# Reshaping a minibinder against a DUF2513 protein

The target is a DUF2513 domain-containing protein from Limosilactobacillus equigenerosi: MKLNPDCIRDLLLRVEETTDFTTSATPSNFRPLLDKYSGNEILYHLKQCEQSGLIEIKFTAGYSFIIRDLTPAGHNFLANIRQIDNWSKIKDRAKKVGSFSLDVLKSIAVDVITKKLN

The starting binder has 65 residues: DDLEEVLRKVKEIKKSGFKNMTVVILLDEVFEKLRKYLTSSDEEKEEIIKEIKEILEEIYEVMSQ

Predicted starting complex, target first:
């Protein structure tokens, strides 16, 4: 499945919104995303976030899961992509690559933010 | 009755072995609402059961595709 950057951003925003020190996210917390993404698309991108070290997730029986929080890396990435103007620029540059991994998105996000600060 | 029917349908869905993240998300919401049902007033219970039935219909629709 091809990486969908908007799905990554929406997942990370939802994890931030639904977790705290005493509350973990469960599958029902992602029901609103079914309006935009299929269940298979959500599963694929959750696994991408896990592999990239952005979320603290435990998969359980039958594709169920518990998400405790964003990792420190997850918080940093989300901070770089939160602003809609920055996100648009990041996506435009990722499109010019033609195909991208989540690691490439992270690198582009850092570059876009660094150039704005300078 | 209504609760017994809901629990029977949940058991059927789990027993089916259907592996689909859409069903996982929807069924998790059924469990969340069932937990709320246990601590709710009689009026709230009636609304919660109605909501659960709607979600179960959606699950069966997904499973029938």
């Amino acid at each position: 499945m091809k990486l969908n950057p908007d799905c990554i951003r929406d997942l990370l925003l939802r994890v931030e919104e639904t977790t705290d020190f005493t509350t973990s996210a469960t599958p029902s917390n992602f029901r609103p995303l079914l309006d935009k993404y299929s269940g298979n698309e959500i599963l694929y991108h959750l696994k991408q976030c896990e592999q990239s070290g952005l979320i603290e997730i435990k998969f359980t029986a039958g594709y169920s899961f518990i998400i405790r929080d964003l990792t420190p890396a997850g918080h940093n990435f989300l901070a770089n992509i939160r602003q809609i103007d920055n996100w648009s620029k990041i996506k435009d540059r990722a499109k010019k690559v033609g195909s991208f991994s989540l690691d490439v998105l992270k690198s582009i996000a850092v570059d876009v933010i660094t150039k704005k600060l300078n | 009755d209504d609760l017994e029917e809901v629990l029977r349908k949940v058991k059927e869905i789990k027993k089916s072995g259907f592996k689909n993240m859409t069903v996982v998300i929807l069924l998790d919401e059924v469990f969340e609402k069932l937990r709320k049902y246990l601590t709710s007033s009689d009026e709230e219970k009636e609304e919660i059961i109605k909501e659960i039935k709607e979600i179960l219909e959606e699950i069966y629709e997904v499973m029938s595709q």

The binder's second helix lies across target Pro27, Phe30, Leu34, Leu43 and Tyr63, with polar Thr26, Ser28 and Arg31 alongside. All structures and outcomes here are computed predictions about the interface, not measurements. Each trial makes swaps in the best binder so far, the baseline.

## Trial 1: V24T, I25L, L26Y

Val24 touches target Pro27, Tyr63 and Ser64; Ile25 meets target Pro27, Phe30, Arg31 and Leu34; Leu26 leans on Arg31. With these swaps, binding would probably be badly compromised. No reliable pose emerges, so the cause is unclear.

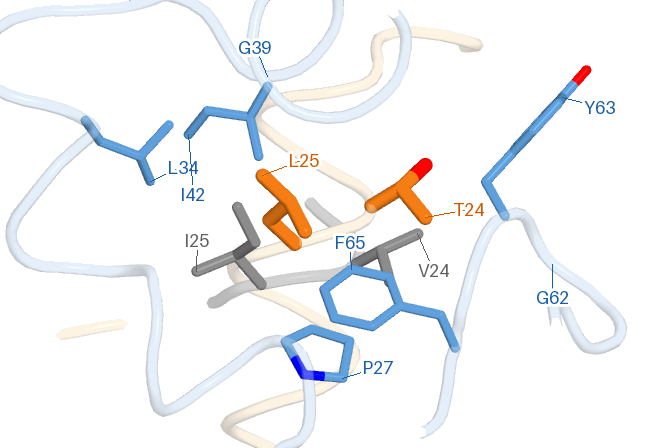
I25L and V24T near target Pro27, Leu34 and Tyr63, with old side chains gray, new ones orange and target residues blue. Here and below, any dashes link polar atoms that lie close in one sampled model; the text goes by what most predictions agree on, which may be fewer bonds.

## Trial 2: D28N, E29V, E32L, I55P

Asp28 hydrogen-bonds to target Thr26 and Ser28, and Glu29 forms a salt bridge with target Arg31; Glu32 and Ile55 are peripheral. The variant is predicted to bind less tightly. Asn28 and Val29 keep contact but lose those polar bonds, a plausible cost, and proline may strain the third helix.

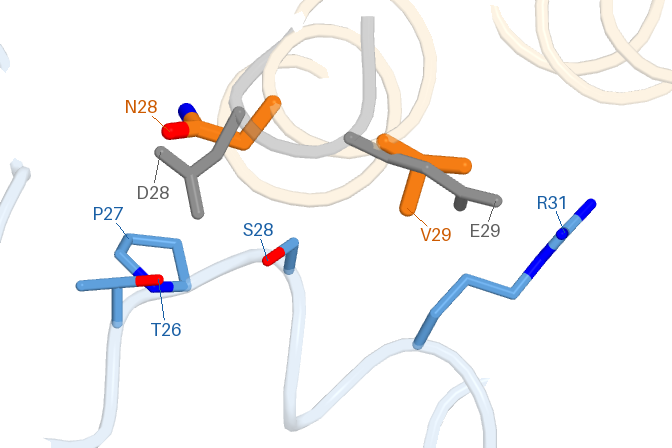
D28N and E29V beside target Thr26, Ser28 and Arg31.

## Trial 3: M21L, V24L, E29Y, E32L

Met21 rests on target Gly39, Leu43, Tyr63 and Phe65, beside Val24's contacts; Glu29 pairs with target Arg31, and Glu32 grazes the surface. Predicted affinity falls sharply. The binder cannot be placed confidently, and no single swap can be blamed.

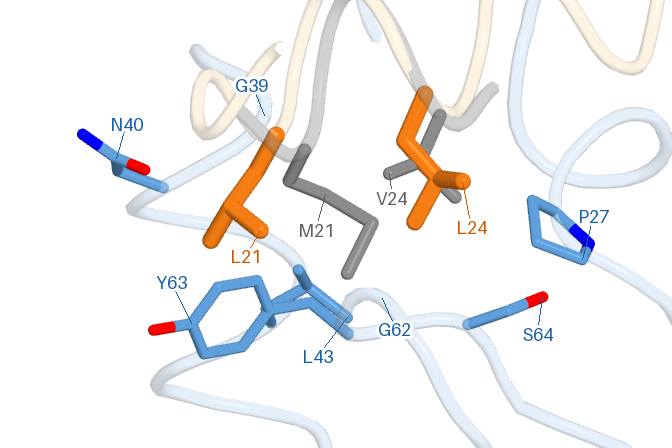
M21L and V24L near target Pro27, Leu43 and Tyr63.

## Trial 4: K19I, E29Y

Lys19 lies against target Tyr63, and Glu29 pairs with target Arg31. Modelled binding deteriorates. Ile19 keeps its contact and Tyr29 meets target Ser28 and Arg31, but this packing seems a poor exchange for the salt bridge.

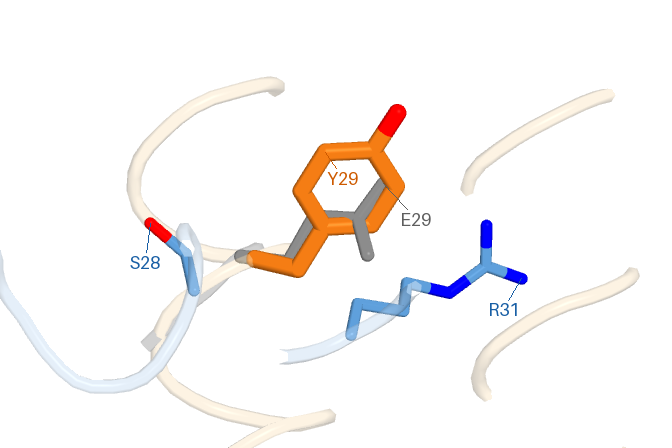
E29Y beside target Ser28 and Arg31.

## Trial 5: M21F, I25V, L26Y, E29Y

Met21 and Ile25 cover hydrophobic target surface, while Leu26 and Glu29 meet target Arg31. Binding would probably suffer greatly. Phe21 reaches more of the target and Tyr29 hydrogen-bonds to Arg31, but the shorter Val25 loses target Phe30. Arg31 also loses its salt bridges to binder positions 29 and 58, which may outweigh the added packing.

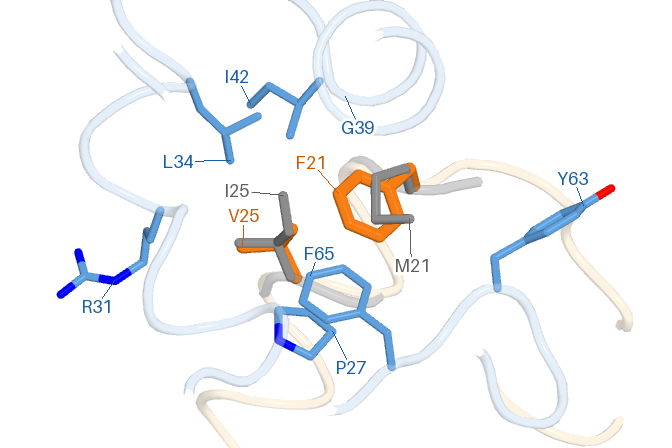
M21F and I25V among target Pro27, Leu34, Ile42 and Phe65.

## Trial 6: N20S, I55T

Asn20 has no lasting target contact, and Ile55 only brushes target Arg31. This variant is predicted to bind more tightly, and both swaps enter the baseline. Ser20 grazes target Tyr63 and Thr55 makes no consistent contact, so the contacts do not explain the gain.

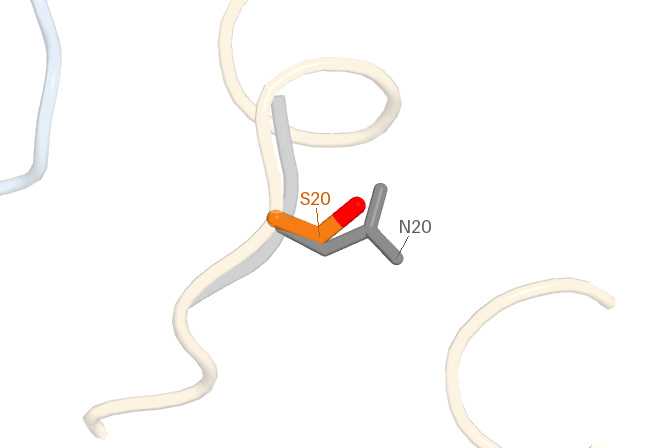
N20S, with no target residue close enough to draw.

## Trial 7: K19E, I25D, L26H, D28N

Lys19 touches target Tyr63, Ile25 and Leu26 meet target Arg31, and Asp28 bonds to target Thr26 and Ser28. Predicted affinity drops steeply, with no dependable pose. Putting a charge into Ile25's largely hydrophobic seat is one likely cost.

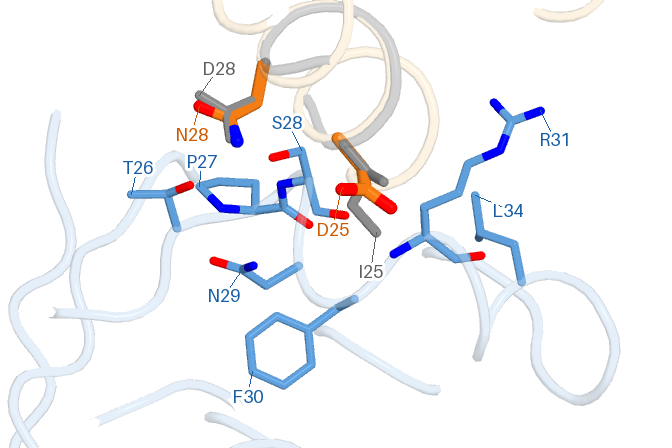
I25D and D28N overlaid on the baseline pose, near target Ser28, Phe30 and Leu34.

## Trial 8: I25V, E29L

Ile25 sits between target Pro27 and Leu34, and Glu29 pairs with target Arg31. Modelled binding worsens greatly, and the pose is uncertain. Trimming a central hydrophobic side chain while removing a neighbouring charge may weaken both kinds of hold.

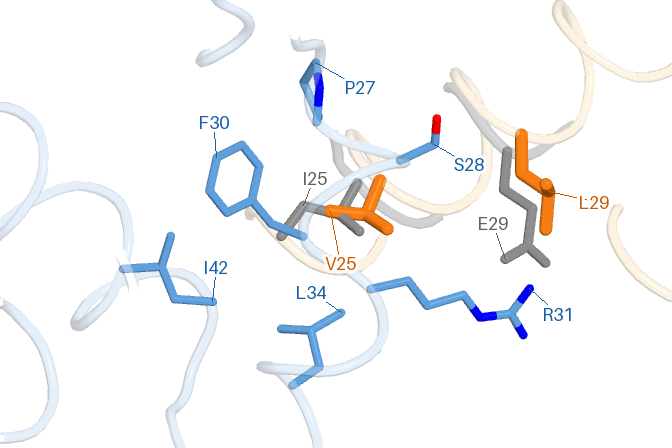
I25V and E29L near target Phe30, Arg31 and Leu34.

## Trial 9: L26F, E58A

Leu26 leans on target Arg31, with which Glu58 forms a salt bridge. These swaps would probably weaken binding. Phe26 reaches target Leu34, but binder Thr22 loses that contact, and Ala58 touches nothing consistently. The ring may merely displace existing packing, leaving the lost bridge uncompensated.

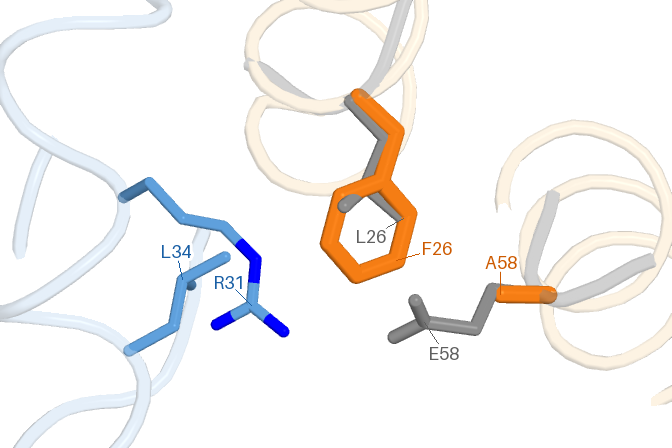
L26F and E58A with target Arg31 and Leu34.

## Trial 10: S20F, E29Y

Ser20 grazes target Tyr63, and Glu29 pairs with target Arg31. The variant is predicted to bind far less tightly. Phe20 only brushes target Asn40, while Tyr29 again trades the salt bridge for packing. New hydrogen bonds, from binder Glu32 to target Ser28 and binder Thr55 to Arg31, apparently cannot compensate.

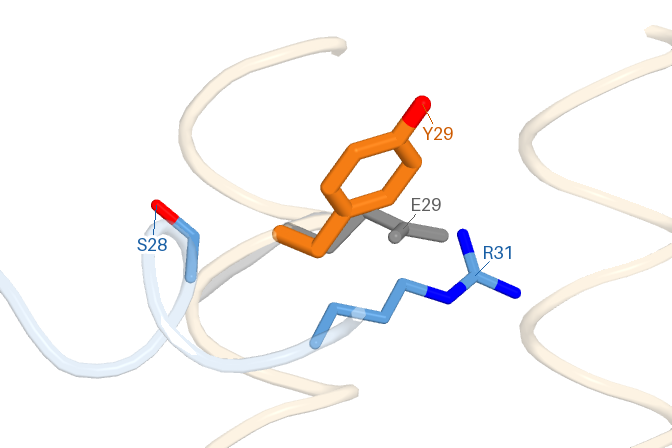
E29Y next to target Ser28 and Arg31.

## Trial 11: M21P, V24T, E32Q

Met21 spans target Gly39, Ile42, Leu43, Tyr63 and Phe65; Val24 touches target Pro27, Tyr63 and Ser64; Glu32 skims target Ser28. Predicted affinity is sharply down. Gln32 hydrogen-bonds to Ser28, but Pro21 keeps only Leu43 and Phe65, and Thr24 only Ser64. In this combination both let go of Tyr63, which may explain the loss.

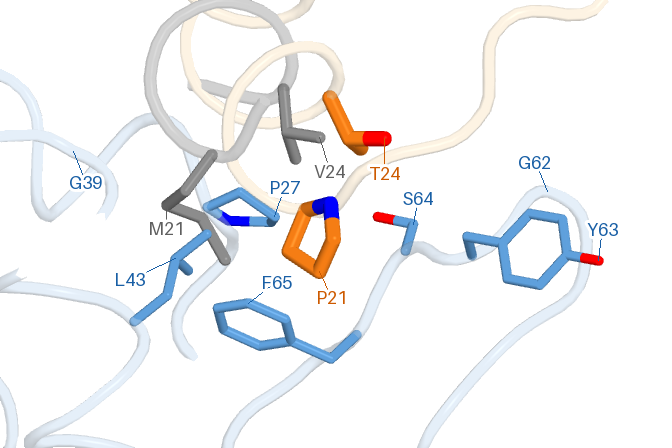
M21P and V24T near target Leu43, Tyr63, Ser64 and Phe65.

## Trial 12: K19R, V24I, L26A, E58D

Lys19 and Val24 touch target Tyr63, while Leu26 and Glu58 engage target Arg31. Computed binding deteriorates severely. Although three swaps are chemically conservative, no trustworthy pose remains to show what fails.

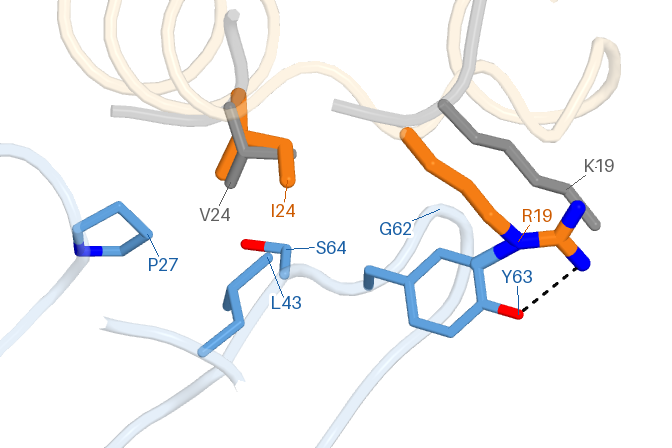
V24I and K19R near target Pro27, Tyr63 and Ser64.

## Trial 13: T22I, V24F, I25V, L26Q

Thr22 touches target Leu34 and hydrogen-bonds to the backbone of target Gly39; Val24, Ile25 and Leu26 cover target Pro27 and Arg31 between them. Binding would probably be much weaker, and the placement is unreliable. Isoleucine lacks threonine's hydroxyl, and Phe24 may be too bulky.

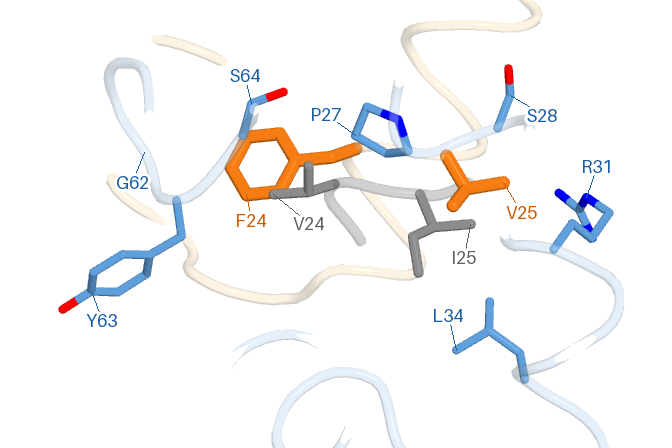
I25V and V24F near target Pro27, Arg31 and Tyr63.

## Trial 14: K19L, L26V, D28P, E58Q

Lys19 meets target Tyr63, Leu26 and Glu58 meet target Arg31, and Asp28 bonds to target Thr26 and Ser28. The variant is expected to bind far less tightly and has no convincing pose. Pro28 cannot supply aspartate's hydrogen bonds and may kink the contact helix.

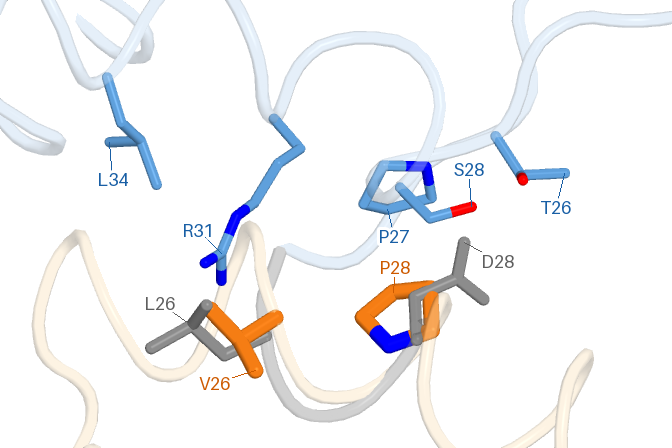
D28P and L26V overlaid on the baseline pose, near target Thr26, Ser28 and Arg31.

## Trial 15: M21P, E29D, L38E

Met21 covers the patch around target Leu43, Glu29 pairs with target Arg31, and Leu38 has no regular target contact. Predicted affinity falls a long way. Without a credible pose, there are no contacts to explain why.

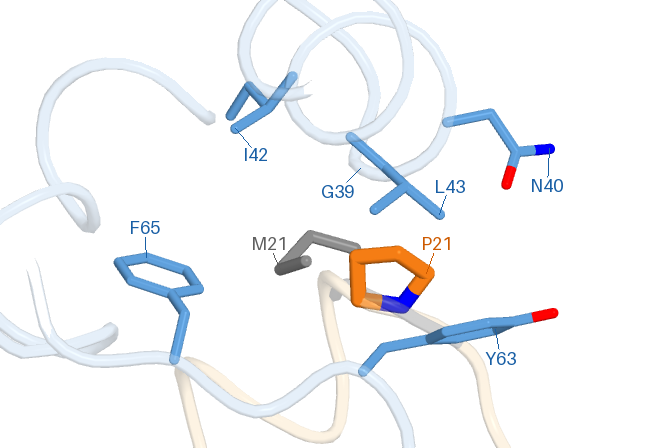
M21P overlaid on the baseline pose, near target Gly39, Leu43 and Tyr63.

## Trial 16: I25L, D28I, E29R

Ile25 nestles against target Pro27 and Leu34, Asp28 bonds to target Thr26 and Ser28, and Glu29 pairs with target Arg31. Modelled binding declines greatly, leaving the pose unresolved. Both acids are gone, and Arg29 would probably repel Arg31.

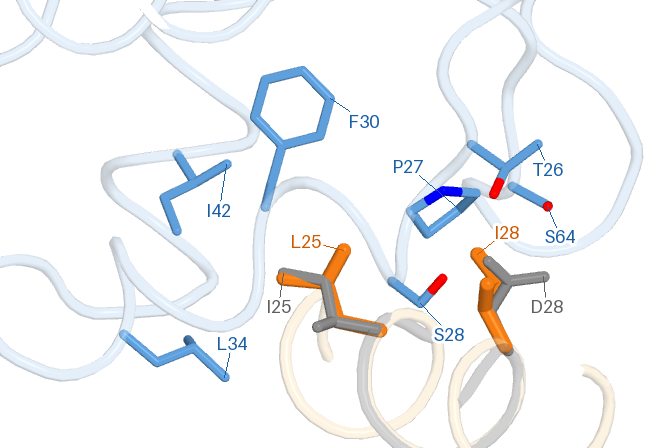
I25L and D28I overlaid on the baseline pose, near target Thr26, Pro27 and Ser28.

## Trial 17: V24T, E29D, E58K

Val24 touches target Pro27, Tyr63 and Ser64, while Glu29 and Glu58 both form salt bridges with target Arg31. These swaps would probably improve binding, and all three join the baseline.

Thr24, similar in shape to valine, adds a hydrogen bond to the backbone of target Gly62. Asp29 keeps its bridge and packs against Arg31, which binder Thr55 now hydrogen-bonds to as well. These gains may outweigh the like charges of binder Lys58 and Lys33 near Arg31. V24T and E29D both appeared in poorer variants, so their effects seem to depend on context.

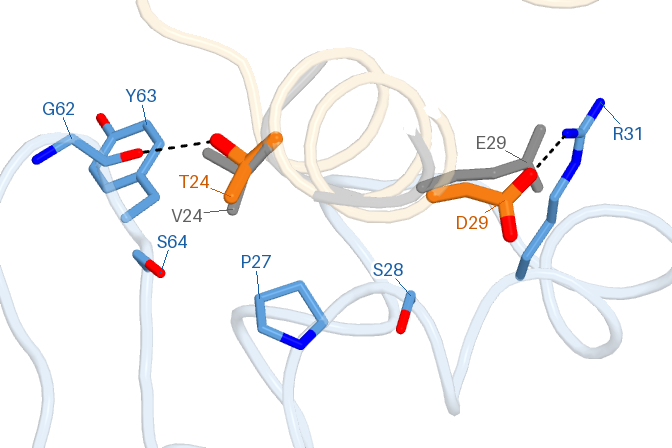
V24T and E29D with target Arg31, Gly62 and Ser64.

## Trial 18: D1S, L7R, M21P, L38E

Met21 rests on target Gly39, Leu43, Tyr63 and Phe65; Asp1, Leu7 and Leu38 have no stable target contacts. The variant is predicted to bind more tightly, and all four swaps are kept.

Pro21 gives up Phe65 and adds target Asn40, while the other new residues remain off the interface. Binder Thr24 gains Tyr63, and binder Ile25 loses target Phe30. Proline can suit the start of a helix, and here, unlike in trial 11, both Pro21 and Thr24 hold Tyr63. That may help, but no swap is isolated.

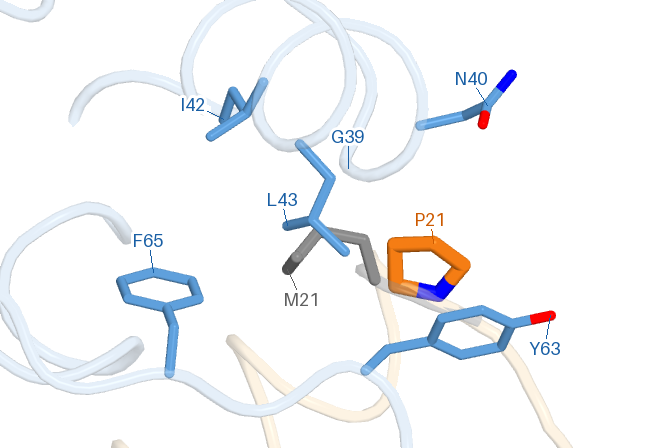
M21P among target Gly39, Asn40, Leu43 and Tyr63.

## The resulting design

The best design comes from trial 18. It carries D1S, L7R, N20S, M21P, V24T, E29D, L38E, I55T and E58K, has a confidently modelled interface, and is predicted to bind far better than the start.

Its sequence is: SDLEEVRRKVKEIKKSGFKSPTVTILLDDVFEKLRKYETSSDEEKEEIIKEIKETLEKIYEVMSQ

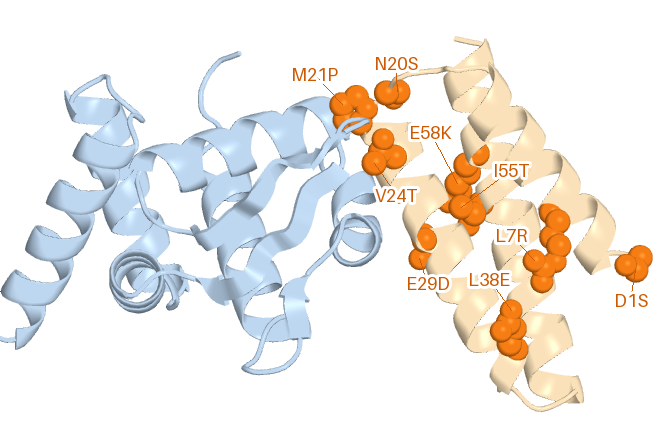
The final complex, with the target pale blue, the binder pale orange and changed side chains as orange spheres.

## What this target wants

The predictions favor a helix with hydrophobic Ile25 against target Pro27 and Leu34, and Leu26 beside it. Binder Asp28 supplies hydrogen bonds to target Thr26 and Ser28, and an acid at binder position 29 pairs with target Arg31, supported by binder Thr55. The acid at binder position 58 appears dispensable in the right setting.

At the helix's start, they favor Thr22 and Thr24, whose small polar side chains suit the backbone of target Gly39 and Gly62. Binder position 21 needs nonpolar contact with target Leu43 and Tyr63, from methionine or, in the final context, proline. Binder Lys19 also rests on Tyr63.

The predictions argue against replacing Ile25 or Asp28, removing the negative charge at 29, or adding aromatic bulk along the contact helix. Every swap came with others, so these preferences are best supported as a combination.